Biochemist: The target is a type II toxin-antitoxin VapC family toxin from unclassified Nitrososphaerota, possibly just one domain.

Target: MGQSIALDTCVVIAMLERPGLARSLRSSLRGKRAGVVLPDTVLSEVRRVRGHGARTVLARVERLLGRRVSVAVTGAAHRRHAGEIRSRYAVCHAGDNLIVAVCSSLDLVLVTFDRMLLQACSFVGIAALHPAEMGGL

Starting binder: MIRIIQGDPVETKKGKEYVVIVELDGIGFRMTGKSDDLLSKEDDKEFEELIKKMQEINEKYPDDPEEAKKEVEKVLKKYGAEIDEFEVRQ

Predicted starting complex, target first:
Amino acid sequence: MGQSIALDTCVVIAMLERPGLARSLRSSLRGKRAGVVLPDTVLSEVRRVRGHGARTVLARVERLLGRRVSVAVTGAAHRRHAGEIRSRYAVCHAGDNLIVAVCSSLDLVLVTFDRMLLQACSFVGIAALHPAEMGGL
Amino acid sequence: MIRIIQGDPVETKKGKEYVVIVELDGIGFRMTGKSDDLLSKEDDKEFEELIKKMQEINEKYPDDPEEAKKEVEKVLKKYGAEIDEFEVRQ
């Protein structure tokens, strides 16, 4: 069975703006029991960058993927873990480290376009994929 | 860790009933209520406030799951919804 996934901010924004990408991601998940998770920091970033509210984003992503999406809530434990990641692999910015910490705690595959973040995940042992590689789920 | 899942409204004879699930460390709290009693549907602010309240719990009790559970239940009761506690599998 497929491992559950988390969507990075860049992927969420791209899904909302590019119907072809959204259909491709939905197709890649077809027949799999993989859950889909949005870290709360992703929702905050989408609001900051595009002005979309968290409930609106959640509903749109659920509609585009045809499945339920959960919100993972961060806190002090995730910030502690993100700090540990930052000290070991300094190429990621602070927001990325929180997303990686969530993926580690929930055993999620991170889906992102960000090649530096993919490299960072490989270094720290977190599974991550570019959207074009989701056939490998 | 706290996760929030917003379910689809359920149609009943008396109107739509909304479902929100908050999961904490294998325990789920299911809220069911009328649209007016459970998270405004015109405004993302109530949903974002719920997220903020859950963040505050995770901030205050990162290593105390029993106290976190009490606080989650307390927050959810303020929305005036019926709350069912259940064990989460998988």

How does the binder sit?

Structural biologist: Its I2 and I4 pair backbone to backbone with target V73 and V71. Along its first helix, D44 hydrogen-bonds to target R55 and T56, F47 rests against target A54, R55, L58 and V71, and E48 and E59 form salt bridges with target R47 and R79. All structures and binding effects here are computed estimates, untested by experiment.

Biochemist: What does Q6L/E59D do to the binder?

Structural biologist: It scores above the start and becomes the reference. In the first strand, Q6 only grazed the target, whereas leucine packs against target R55 and L58, plausibly a better hydrophobic match. The shorter D59 keeps the salt bridge to target R79 and the hydrogen bond to target A76's backbone. Neither replacement is isolated.

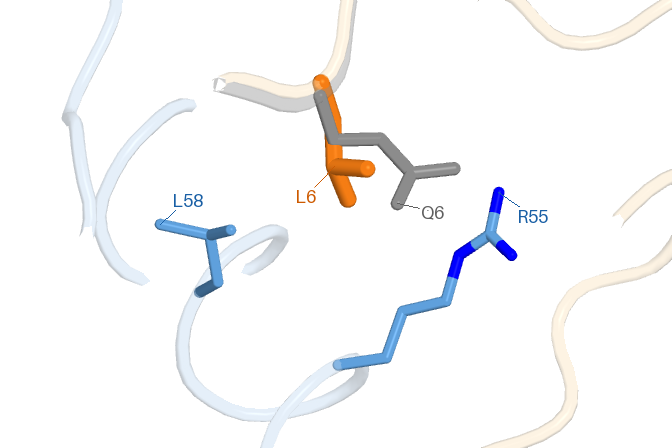
Q6L beside target R55 and L58, with old side chains gray, new ones orange and target residues blue. Dashes in these pictures mark polar contacts in a single prediction; the description keeps to bonds found in a majority of the models.

Biochemist: And G7A/F47R?

Structural biologist: That variant scores far below the reference, with no reliable pose. Loop residue G7 hardly reached the target, but F47 covered target A54, R55 and L58. Arginine probably suits that largely nonpolar patch poorly, especially beside another positive charge.

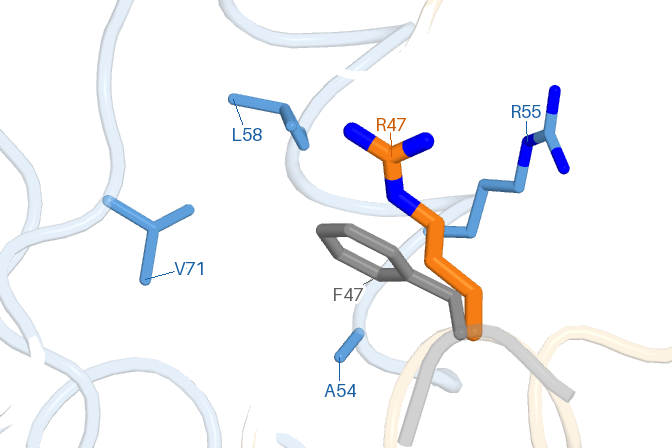
F47R overlaid on the reference pose, near target A54, R55, L58 and V71.

Biochemist: How about Y18F/D44F/N58L?

Structural biologist: It is much less likely to bind, by the model, and its placement is uncertain. Y18 lay against target R55. D44 hydrogen-bonded to the backbone of target A54, R55 and T56, where a helix begins, and N58 to that of target V73 and T74. Nonpolar side chains cannot supply such bonds, a likely cost.

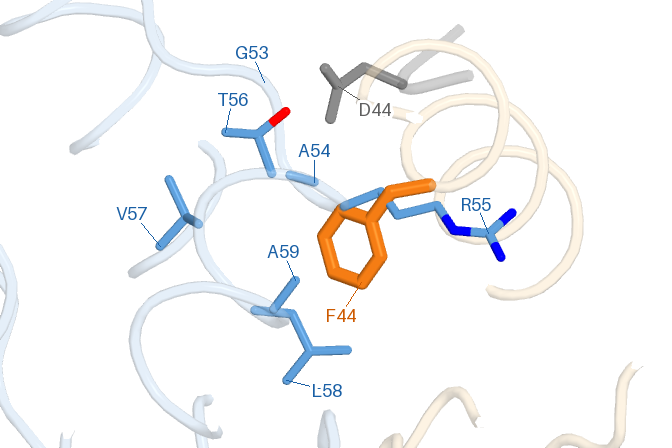
D44F overlaid on the reference pose, beside target G53 through A59.

Biochemist: What happens with G7A/D44Q/E48V?

Structural biologist: It underperforms badly in silico, without a dependable pose. Glutamine is longer than D44 and lacks the negative charge that suits a helix's exposed backbone NH groups. Valine cannot reproduce E48's salt bridge to target R47. G7A may also contribute.

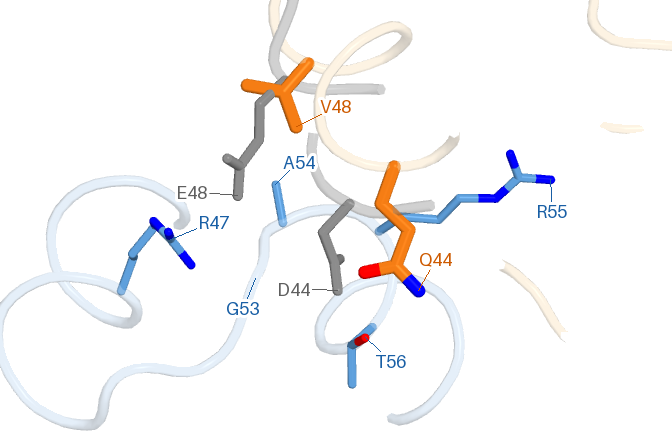
D44Q and E48V overlaid on the reference pose, near target R47 and G53 through T56.

Biochemist: And D44S/D59K?

Structural biologist: This scores far below the reference, and the model cannot place it with confidence. Serine probably cannot span D44's hydrogen-bond network, while lysine puts a positive charge where D59 paired with target R79.

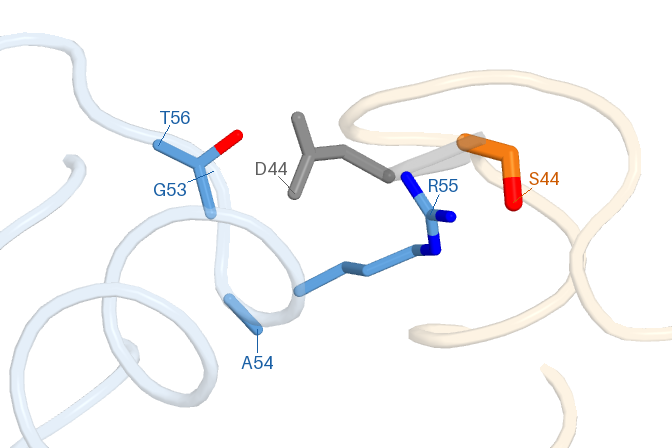
D44S beside target G53, A54, R55 and T56.

Biochemist: What about D44A/D59K?

Structural biologist: By the model, binding is again far less likely, with no trustworthy pose. Alanine offers target A54 through T56 no side-chain hydrogen bonds. Both variants carry D59K, so the cost at position 44 cannot be separated out.

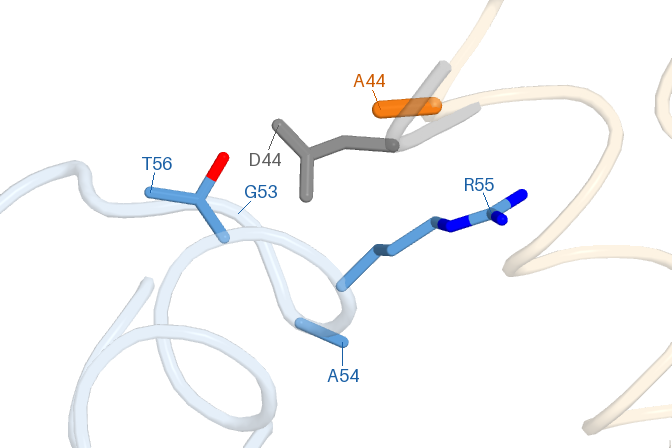
D44A overlaid on the reference pose, near target G53 through T56.

Biochemist: How does R3Y/I4Q/D8E fare?

Structural biologist: It scores far lower, and no convincing pose emerges. R3 and D8 were peripheral, but I4 paired with target V71 and packed against target V73. Glutamine could keep the backbone bond, yet losing a branched hydrophobic side chain may unsettle the strand.

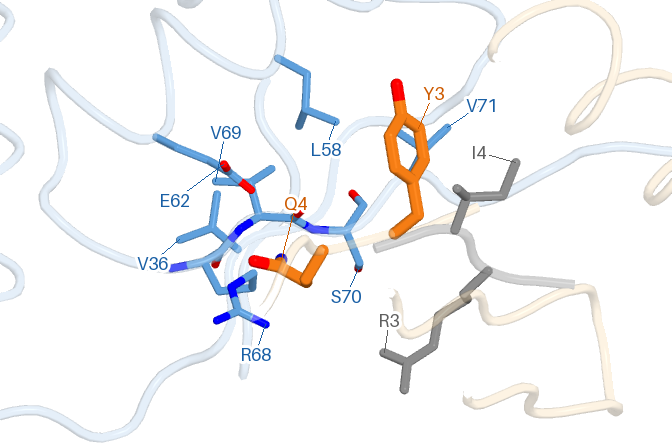
I4Q and R3Y overlaid on the reference pose, near target V36, L58, E62 and R68 through V71.

Biochemist: And L6K/G7I/D59K?

Structural biologist: In silico it underperforms heavily, leaving the pose unresolved. Lysines replace both L6, which lay against target R55 and L58, and D59, the partner of target R79, so repulsion is plausible at both sites. Isoleucine may also strain the glycine's loop.

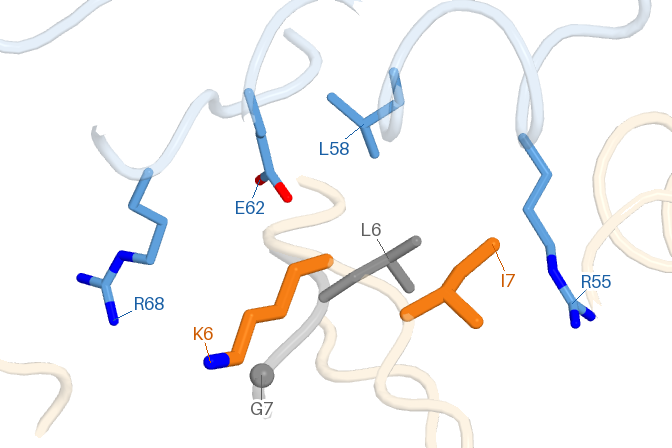
L6K and G7I near target R55, L58, E62 and R68.

Biochemist: What does K41R/D59R give?

Structural biologist: It scores below the reference. Helix position 41 stays marginal, brushing target T56 instead of R55. Binder R59 makes no lasting contact, giving up the links to target A76 and R79, which suggests that this spot prefers an acid.

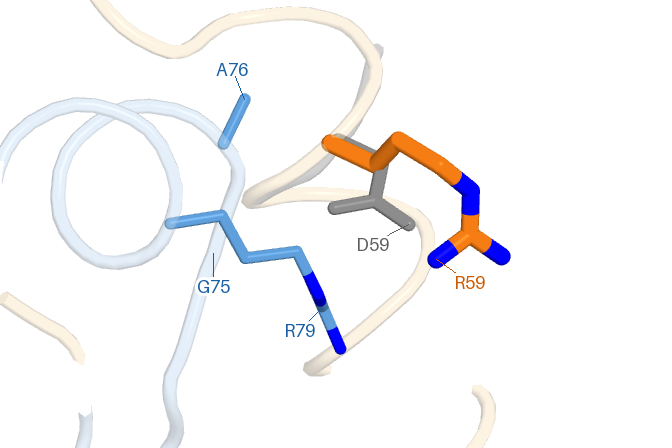
D59R near target G75, A76 and R79.

Biochemist: What about R3W/D43A/E73K?

Structural biologist: That outperforms the reference in silico and takes its place. Where R3 only skimmed the surface, tryptophan lies across target V37, S70, A72 and L106, a mostly nonpolar patch suited to a broad ring. Binder position 43 still just grazes target R55, and 73 makes no steady contact. W3 is the likeliest contributor, though it isn't isolated.

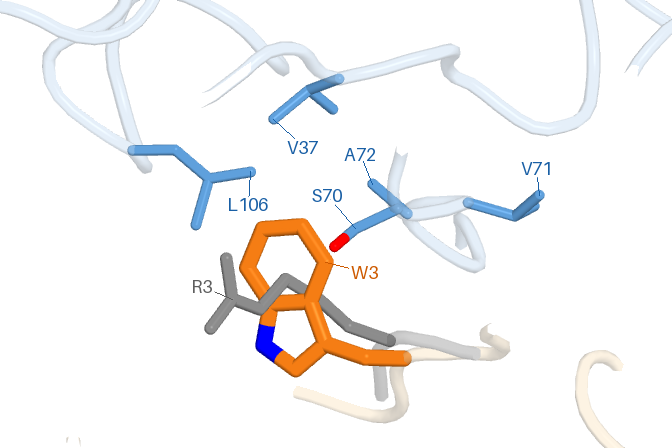
R3W beside target V37, S70, V71, A72 and L106.

Biochemist: And A43E/D59Y?

Structural biologist: The model makes it less likely to bind. E43 gains packing against target R55, and tyrosine still touches target A76, but D59's hydrogen bond and its salt bridge to target R79 disappear. Those losses seem to outweigh the gain.

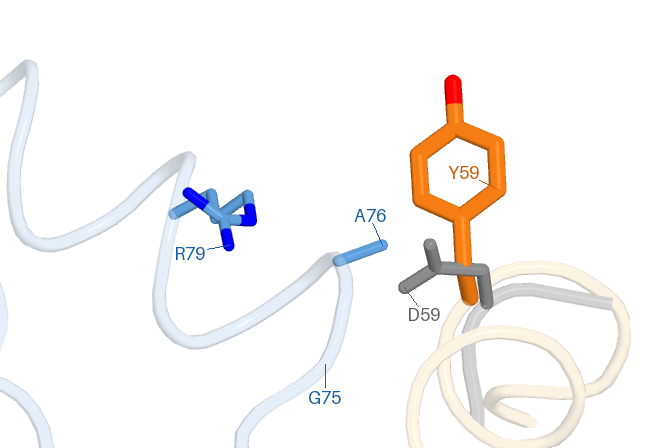
D59Y near target G75, A76 and R79.

Biochemist: How does G7Y/Q55H/D59E compare?

Structural biologist: It scores lower. Y7 leans against target R68, and E59 keeps the bridge to target R79. However, H55 trades Q55's hydrogen bond to target D40 for one to target T74's backbone, and L6 loses contact with target A59 and R68. Either loss could matter.

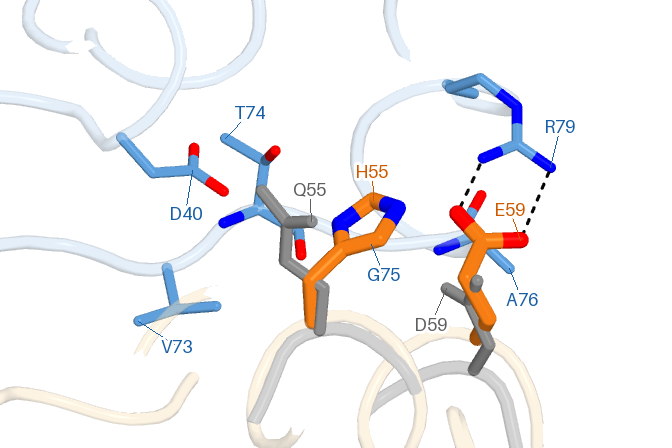
D59E and Q55H near target D40, V73 through A76, and R79.

Biochemist: What about A43F/F47E/Q55V?

Structural biologist: It underperforms by a wide margin in silico and has no credible pose. Position 43 was peripheral, but glutamate puts a charge where F47 covered target A54, R55 and L58, and valine cannot hydrogen-bond to target D40. Both seem unfavorable.

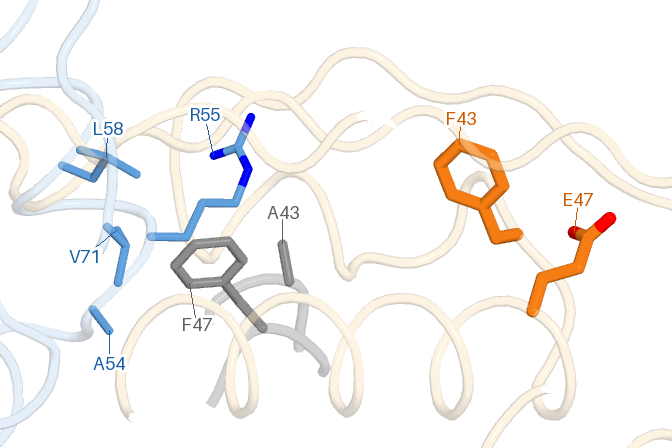
F47E and A43F overlaid on the reference pose, near target A54, R55, L58 and V71.

Biochemist: And A43S/M54I?

Structural biologist: This scores far below the reference. S43 still brushes target R55, and I54 packs against target V73 as methionine did. Binder I2 and L6 lose packing with target V73 and A59, respectively, but the contacts don't explain so large a drop.

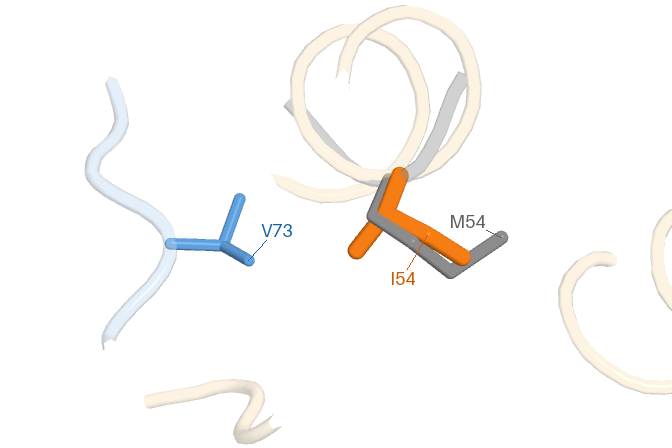
M54I beside target V73.

Biochemist: What comes of Y18R/E48I?

Structural biologist: It scores about level with the reference, which stays. In the second strand, R18 gains a backbone hydrogen bond with target R55 and a salt bridge to target E62, though it nears the like-charged target R68. I48 keeps packing against target R47 and A54 but loses E48's polar bonds. The effects may cancel.

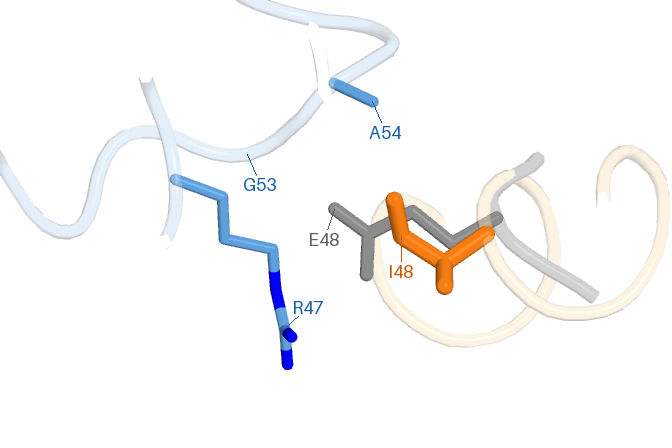
E48I near target R47, G53 and A54.

Biochemist: And Y18A/T32I/A81H?

Structural biologist: It is more likely to bind, by the model, and becomes the reference. All three lie in strands. Position 18 only brushes target R55 before and after, and neither 32 nor 81 makes steady contact. The contacts don't explain the gain, which might come from the binder's own fold.

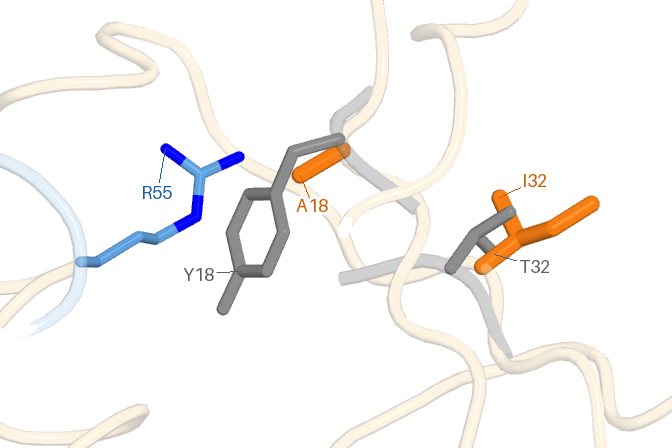
Y18A and T32I, with target R55.

Biochemist: How about L38R/I51F?

Structural biologist: That variant scores far lower. F51 packs against target L43, A54 and V71, more closely than isoleucine did. But loop position 38 loses its backbone hydrogen bond with target R55, as does D44. The ring may crowd the interface, or the arginine may displace the loop.

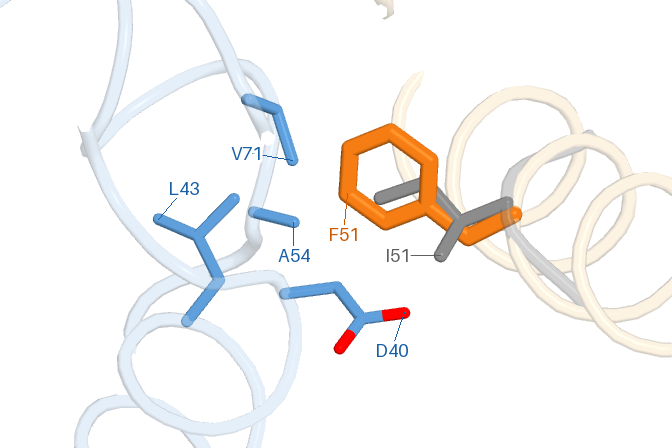
I51F near target D40, L43, A54 and V71.

Biochemist: What does L6F/F47Y/Q55H do?

Structural biologist: It underperforms sharply in silico. F6 keeps touching target L58 but loses leucine's packing with target R55 and A59. Y47 keeps phenylalanine's partners, while H55 hydrogen-bonds to target D40, T74 and R79 but no longer packs against target V73. Poorer nonpolar fit may outweigh the added bonds.

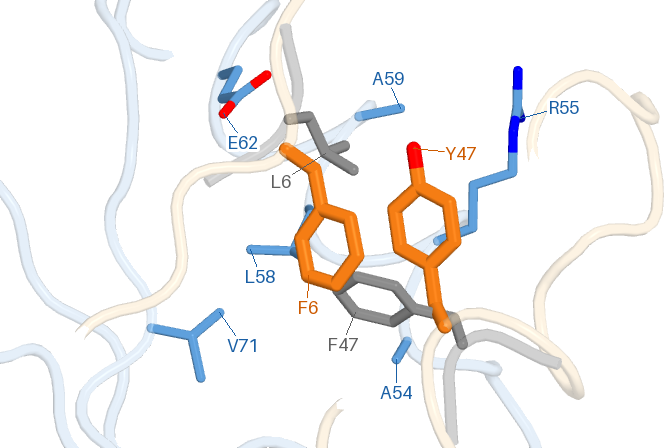
L6F and F47Y near target A54, R55, L58, A59, E62 and V71.

Biochemist: Which design is best overall?

Structural biologist: The one carrying Q6L/E59D, R3W/D43A/E73K and Y18A/T32I/A81H. It scores far above the start, with a confidently predicted interface.

Final binder: MIWIILGDPVETKKGKEAVVIVELDGIGFRMIGKSDDLLSKEADKEFEELIKKMQEINDKYPDDPEEAKKEVKKVLKKYGHEIDEFEVRQ

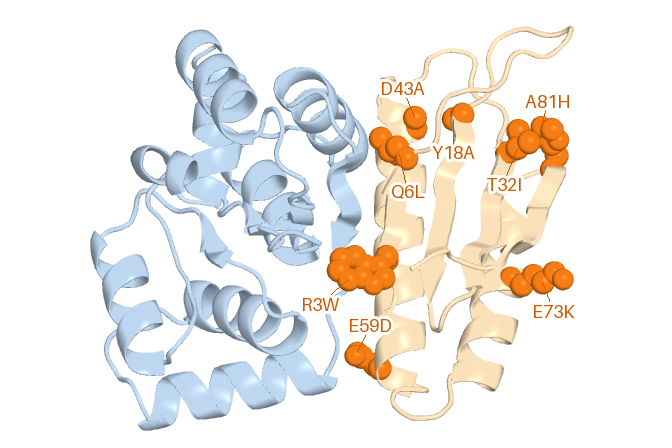
The final complex, with the target pale blue, the binder pale orange and side chains that differ from the start as orange spheres.

Biochemist: So what does this target want from a binder?

Structural biologist: The predictions favor an N-terminal segment paired with target V71 and V73 through I2 and I4, with a broad aromatic at 3 over target V37, A72 and L106, and leucine at 6 against target R55, L58 and A59. On the binder's helix, they favor aspartate at 44 for the backbone of target A54 through T56, phenylalanine at 47 beside target L58, and an acid at 59 for target R79. The best design also keeps M54 against target V73, with Q55 and N58 hydrogen-bonding to target D40 and the V73–T74 backbone. E48's salt bridge appears more negotiable.

They disfavor replacing D44, charging position 47, making position 4 polar, putting lysine at 6 or a positive charge at 59, and adding aromatic bulk at 6 or 51. Every variant combines replacements, so these individual preferences remain inferences.